# Binder mutations against a Flavobacteriaceae SpoIIAA-like protein

The binder covers a helix, a neighbouring strand and a short loop on its target, a SpoIIAA-like protein from Flavobacteriaceae. This surface mixes hydrophobic side chains with positively charged lysines and an arginine.

Target sequence: MSCKALNSYLEPQIIKHYNLKIGDFYFFENFVLIEYAENAHISLLVLKTIMRVSKIFFPNSKPFGLIINKIHSFSTVPSDAFKLENELPNLVATAVVTWDSALSINFDLENHFFKKINRRLFPDIKTAETWIQAEVNAAKI

Starting minibinder, 66 residues: LIDVSKVIKNPVKRKAAEDYVAKALAKGYSDDQIDEFVALTAEVVKKQPEPDVEIIRGIFILLFEN

All structures and outcomes here come from computation, with no experimental measurement. Target residues are always labelled as such; all others belong to the binder. Each round mutates the baseline, the best design so far.

## Round 1: Glu43 to Tyr

Problem. Glu43, in helix 2, rests against target Ile56. If I introduce Tyr, does predicted binding go down?

Solution. Yes, it drops, and the baseline stays. The variant cannot be placed reliably, so contacts offer no explanation.

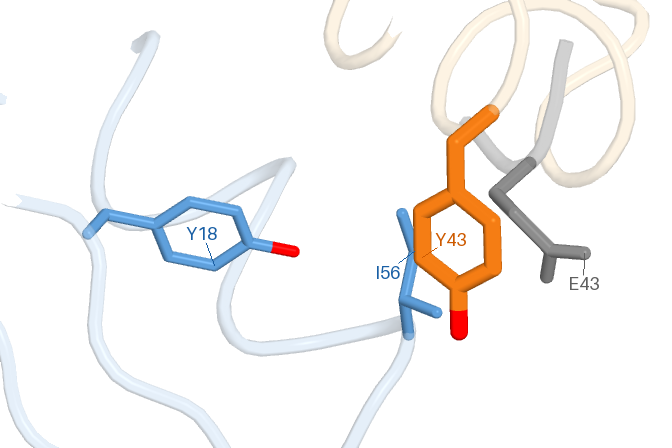
Glu43 to Tyr, with the old side chain gray, the new one orange, and target Tyr18 and Ile56 blue. Throughout, dashed lines are the polar contacts of just the one model drawn; a bond that most other predictions lack is treated as absent in the text.

## Round 2: Pro51 to Ala

Problem. Pro51, in a loop, makes no consistent target contact. Is the Ala variant a predicted downgrade?

Solution. No, an upgrade, and it becomes the baseline. Ala51 meets target Arg52 and Gln48 reaches target Lys55, although Val44 leaves target Val53. Removing proline's ring may let the loop settle closer.

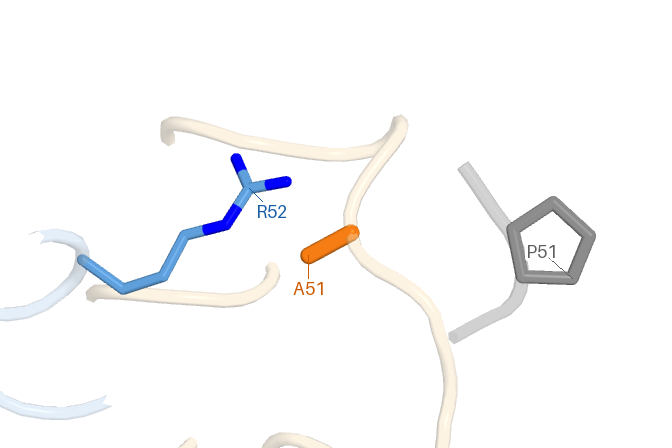
Pro51 to Ala beside target Arg52, with the old binder laid onto the new pose.

## Round 3: Gly58 to Asp

Problem. Gly58, in helix 3, grazes target Leu45 and Thr49. Can you tell whether Asp damages the interface?

Solution. Yes, predicted binding suffers greatly, so Gly58 stays. No dependable pose emerges; there is probably little room for a side chain here.

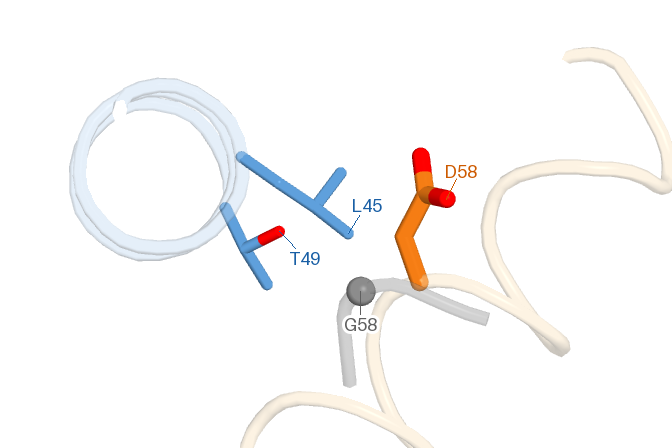
Gly58 to Asp near target Leu45 and Thr49.

## Round 4: Glu50 to Asp and Glu65 to Gly

Problem. Both sit in loops: Glu50 forms a salt bridge with target Arg52, and Glu65 brushes target Lys21. If I introduce Asp50 and Gly65, does predicted binding go down?

Solution. No, it goes up, and both join the baseline. Their contacts persist, while Asn66 leaves target Ile22. The shorter Asp may hold the bridge with less flexibility, but neither mutation can be credited alone.

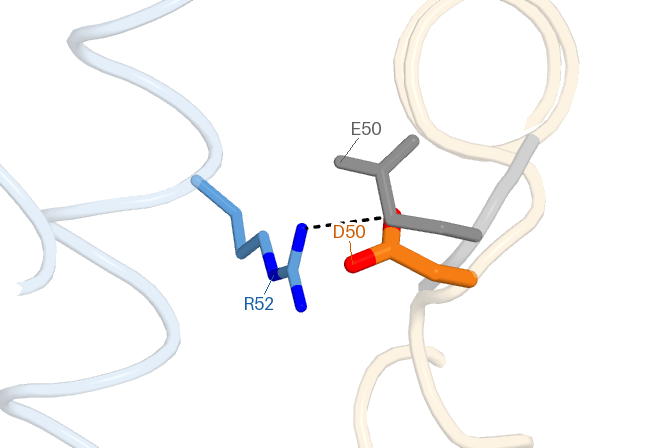
Glu50 to Asp beside target Arg52.

## Round 5: Ile55 to Glu and Ile61 to Tyr

Problem. In helix 3, Ile55 lies against target Thr49 and Arg52, while Ile61 skims target Leu45 and Val46. Should Glu55 with Tyr61 be considered a downgrade?

Solution. Yes, a predicted downgrade, and neither is kept. Glu55 adds a salt bridge to target Arg52 but loses target Thr49; Tyr61 packs against target Val46. Partly burying a charge or accommodating a ring could be the cost.

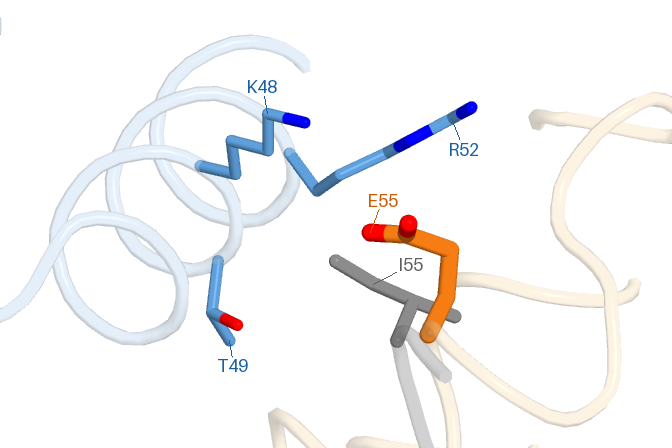
Ile55 to Glu near target Lys48, Thr49 and Arg52.

## Round 6: Gln48 to Ile

Problem. Loop residue Gln48 hydrogen-bonds to the backbone and side chain of target Arg52, and leans on target Arg52 and Lys55. Does Ile damage the interface?

Solution. Yes, predicted binding suffers badly, so Gln48 stays. Ile48 keeps the packing without the hydrogen bonds, and Ile59 loses target Thr49. Glutamine's amide appears to matter.

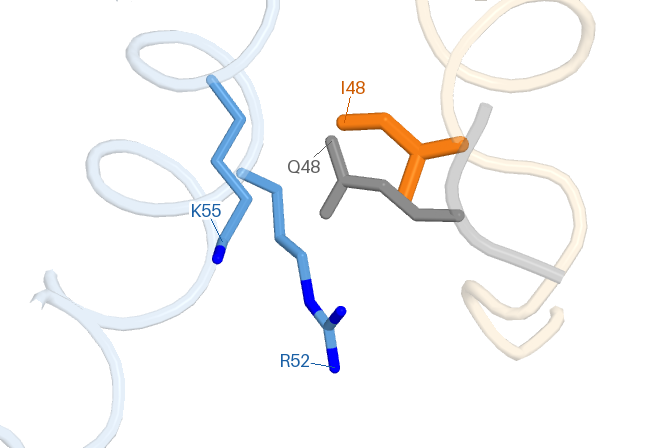
Gln48 to Ile beside target Arg52 and Lys55.

## Round 7: Glu43 to Lys

Problem. Glu43 touches target Ile56 from helix 2. If I reverse its charge with Lys, does predicted binding go down?

Solution. No, it holds steady, and the baseline is unchanged. Lys43 still touches target Ile56, though Val44 no longer does. The contact probably uses the side chain's hydrocarbon stem, whichever charge it carries.

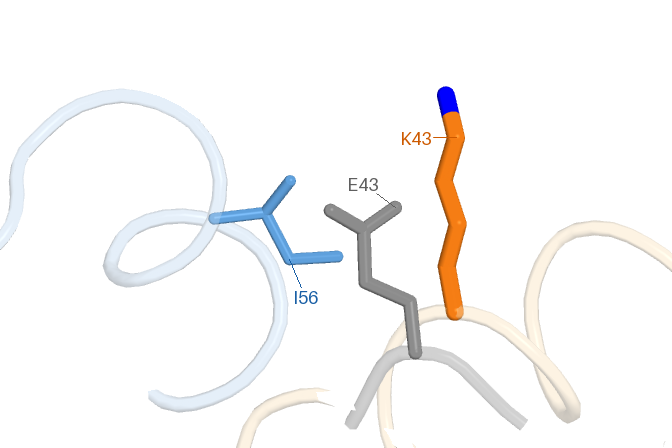
Glu43 to Lys beside target Ile56.

## Round 8: Asp50 to Tyr

Problem. Asp50 pairs its charge with target Arg52 from the loop. Is the Tyr variant a downgrade from the baseline?

Solution. Yes, a large predicted downgrade, so Asp50 stays. Tyr50 finds no lasting target contact, and the lost salt bridge is the likely cause.

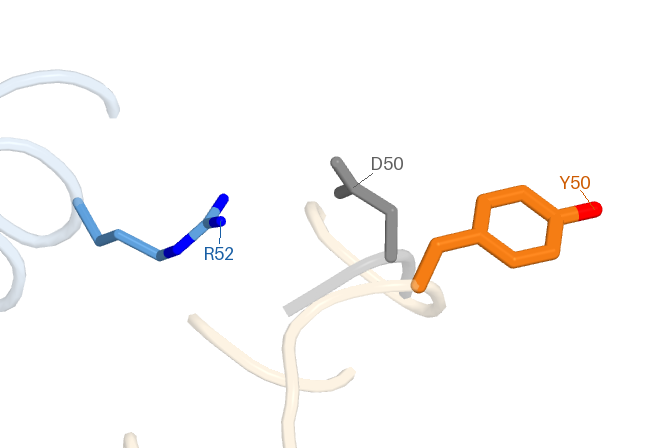
Asp50 to Tyr with target Arg52.

## Round 9: Ile55 to Leu

Problem. Ile55 contacts target Thr49 and Arg52 from helix 3. Can you tell whether its isomer Leu damages the interface?

Solution. No, binding is expected to hold, and the baseline stays. Leu55 keeps these contacts, plausibly through its similar size, although Gln48 leaves target Lys55 and Ala51 leaves target Arg52.

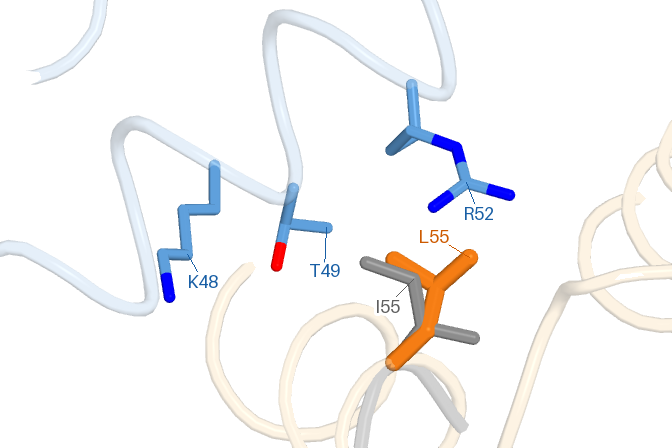
Ile55 to Leu near target Lys48, Thr49 and Arg52.

## Round 10: Leu40 to Trp and Ile59 to Thr

Problem. Leu40, in helix 2, nestles against target Tyr18 and Val53; Ile59, in helix 3, meets target Thr49. If I introduce Trp40 and Thr59, does predicted binding go down?

Solution. Yes, it drops sharply, and neither is kept. The binder's placement becomes uncertain. Trp may crowd the site, the smaller, polar Thr may pack poorly, or both.

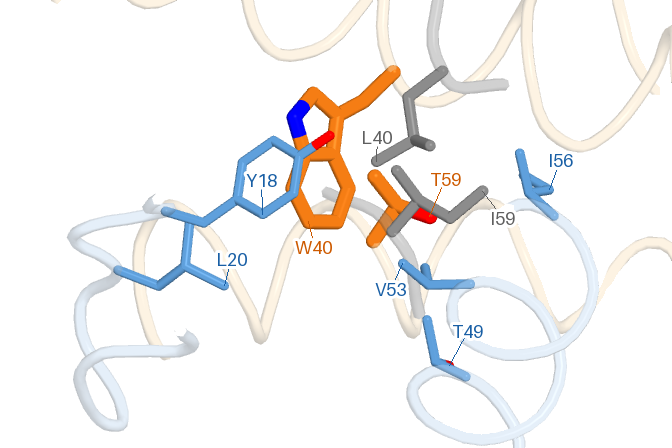
Leu40 to Trp and Ile59 to Thr among target Tyr18, Leu20, Thr49, Val53 and Ile56.

## Round 11: Gln48 to Phe

Problem. In the loop, Gln48 hydrogen-bonds to target Arg52 and touches target Lys55. Should the Phe variant count as a downgrade?

Solution. Yes, a severe predicted downgrade, so Gln48 stays. Phe48 touches the same residues without hydrogen bonding. Leu40 loses target Tyr18, Val44 loses target Ile56, and the Asp50 salt bridge breaks, suggesting that glutamine helps position the wider interface.

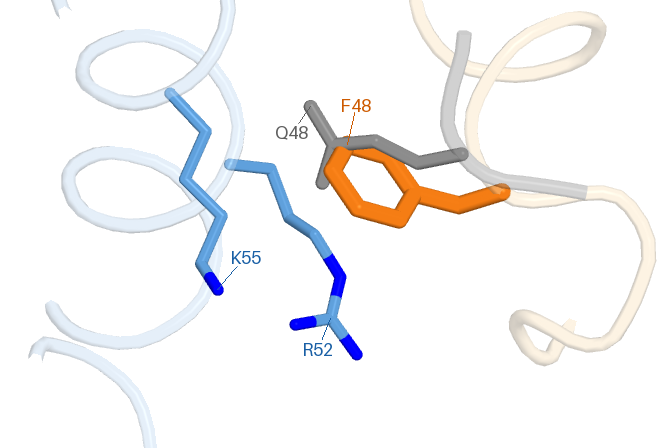
Gln48 to Phe beside target Arg52 and Lys55.

## Round 12: Gly58 to Leu

Problem. Gly58 makes only glancing contact with target Leu45 and Thr49 from helix 3. Does hydrophobic Leu damage the interface?

Solution. Yes, predicted binding suffers heavily, so Gly58 stays. As with Asp, the pose is unreliable. The shared result for charged and nonpolar side chains points toward lack of space.

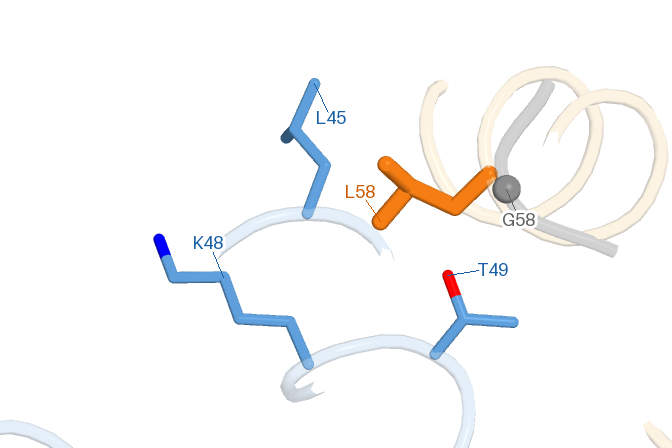
Gly58 to Leu near target Leu45, Lys48 and Thr49.

## Round 13: Leu40 to Gln and Ile59 to Ser

Problem. From helices 2 and 3, Leu40 covers target Tyr18 and Val53, and Ile59 covers target Thr49. If I introduce Gln40 and Ser59, does predicted binding go down?

Solution. Yes, it falls steeply, and the baseline stays. No trustworthy arrangement appears. Polar replacements probably weaken hydrophobic packing, though their separate effects are unknown.

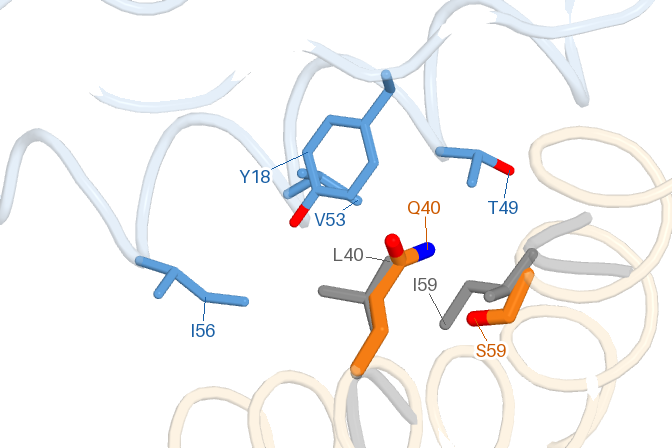
Leu40 to Gln and Ile59 to Ser, laid onto the earlier design's pose, with target Tyr18, Thr49, Val53 and Ile56.

## Round 14: Gln48 to Tyr

Problem. Gln48 reaches from the loop to target Lys55 and hydrogen-bonds to target Arg52. Is Tyr, which carries a hydroxyl, a downgrade?

Solution. Yes, a major predicted downgrade, so Gln48 stays. The variant cannot be positioned with confidence. A hydroxyl on a bulky ring seemingly cannot reproduce the amide's geometry.

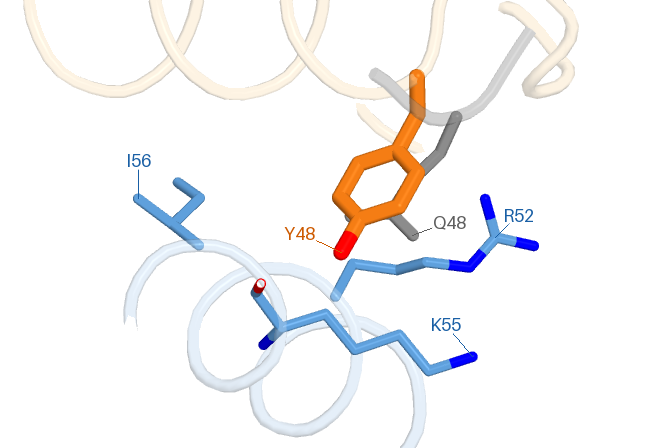
Gln48 to Tyr near target Arg52, Lys55 and Ile56.

## Round 15: Leu63 to Phe

Problem. Leu63, in helix 3, rests on target Leu20. Can you tell whether Phe damages the interface?

Solution. No, predicted binding benefits greatly, and Phe63 joins the baseline. It spans target Tyr18 and Leu20, and its backbone hydrogen-bonds to that of target Lys21. Leu62 leaves target Leu20 but gains a backbone hydrogen bond with target Ile22. The ring probably fills the hydrophobic patch better and helps align the backbones.

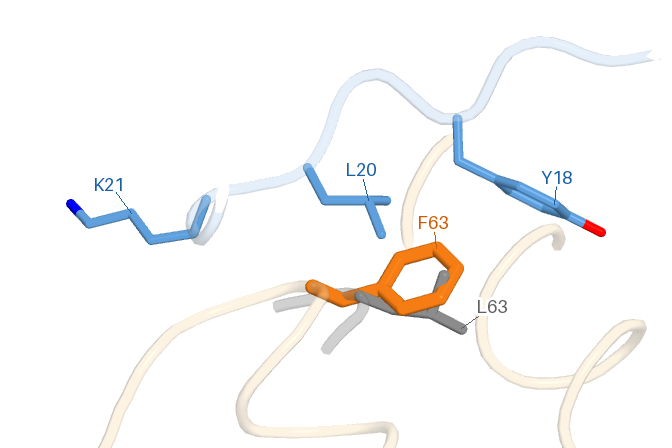
Leu63 to Phe beside target Tyr18, Leu20 and Lys21.

## Round 16: Ile55 to Ser

Problem. Ile55, in helix 3, packs against target Thr49 and Arg52. If I introduce Ser, does predicted binding go down?

Solution. No, it holds steady, and the baseline stays. Ser55 loses target Thr49 but touches and hydrogen-bonds to target Arg52. Val44 also reaches target Arg52, and Leu62 reaches target Val46. These gains may offset the lost packing.

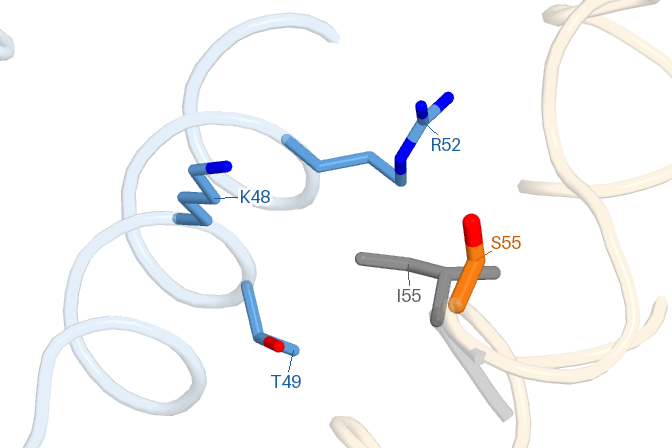
Ile55 to Ser near target Lys48, Thr49 and Arg52.

## Round 17: Ile61 to Val and Phe63 to Asp

Problem. In helix 3, Ile61 brushes target Leu45 and Val46; Phe63 covers target Tyr18 and Leu20 and hydrogen-bonds to the backbone of target Lys21. Is Val61 with Asp63 a downgrade?

Solution. Yes, a large predicted downgrade, and neither is kept. Val61 retains the light contacts, while Asp63 keeps only the backbone bond. Leu62 gains target Leu20 and Val46, but Ile59 loses target Thr49, and Glu36 loses target Tyr18 and its salt bridge to target Lys16. Losing the ring plausibly contributes, though the mutations are not separated.

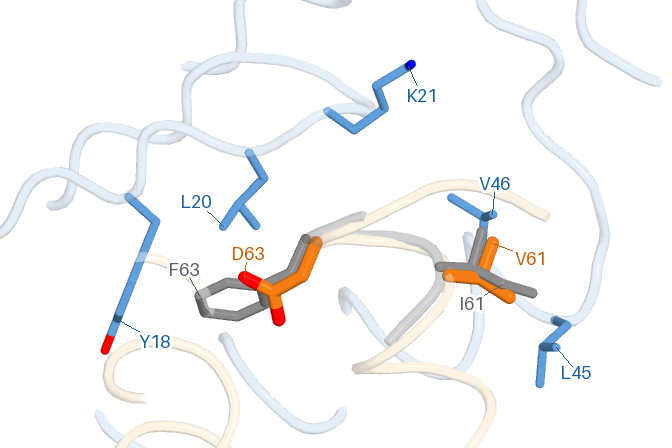
Phe63 to Asp and Ile61 to Val with target Tyr18, Leu20, Lys21, Leu45 and Val46.

## Round 18: Glu54 to Trp

Problem. Glu54, in helix 3, touches target Leu45. Does Trp damage the interface?

Solution. No, binding is expected to hold, and the baseline stays. Trp54 spreads over target Leu45, Lys48 and Arg52, while Ala51 loses target Arg52. The changes may roughly cancel.

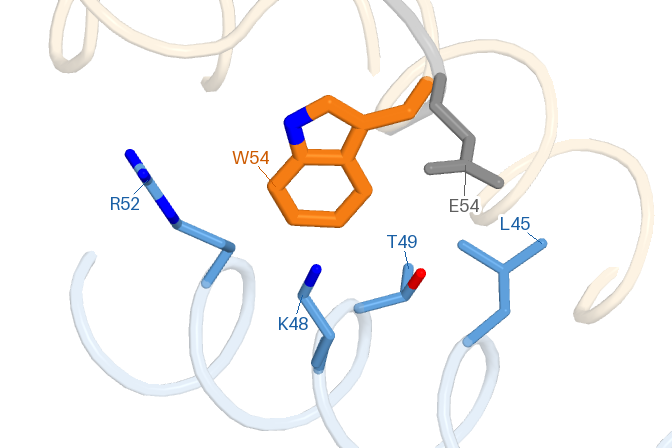
Glu54 to Trp near target Leu45, Lys48, Thr49 and Arg52.

## What this target wants from a binder

The best design carries Glu50 to Asp, Pro51 to Ala, Leu63 to Phe and Glu65 to Gly. Its predicted binding is far better than the start's, with a confidently modelled interface.

Final sequence: LIDVSKVIKNPVKRKAAEDYVAKALAKGYSDDQIDEFVALTAEVVKKQPDADVEIIRGIFILFFGN

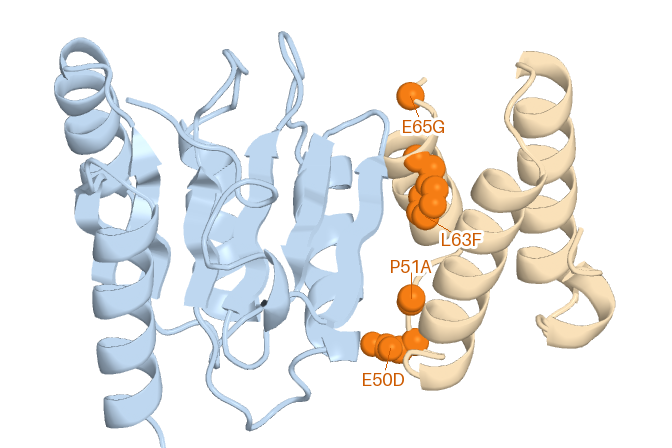
The final complex, with the target pale blue, the binder pale orange, and side chains that differ from the start as orange spheres.

Around target Arg52, the predictions favor a hydrogen-bonding Gln48, an acidic residue at position 50, and Ala over Pro at 51. Over target Tyr18 and Leu20 they favor aromatic Phe63, accompanied by backbone hydrogen bonds to target Lys21 and Ile22. They also favor tiny Gly58 against the target helix, and aliphatic Leu40 and Ile59, although those two are only tested together.

There is latitude at position 43 (Glu or Lys), 54 (Glu or Trp) and 55 (Ile, Leu or Ser). The predictions argue against bulk at 58, hydrophobic or aromatic replacements at 48, and Tyr at 43 or 50. They also disfavor Glu55 with Tyr61, and Asp63 with Val61.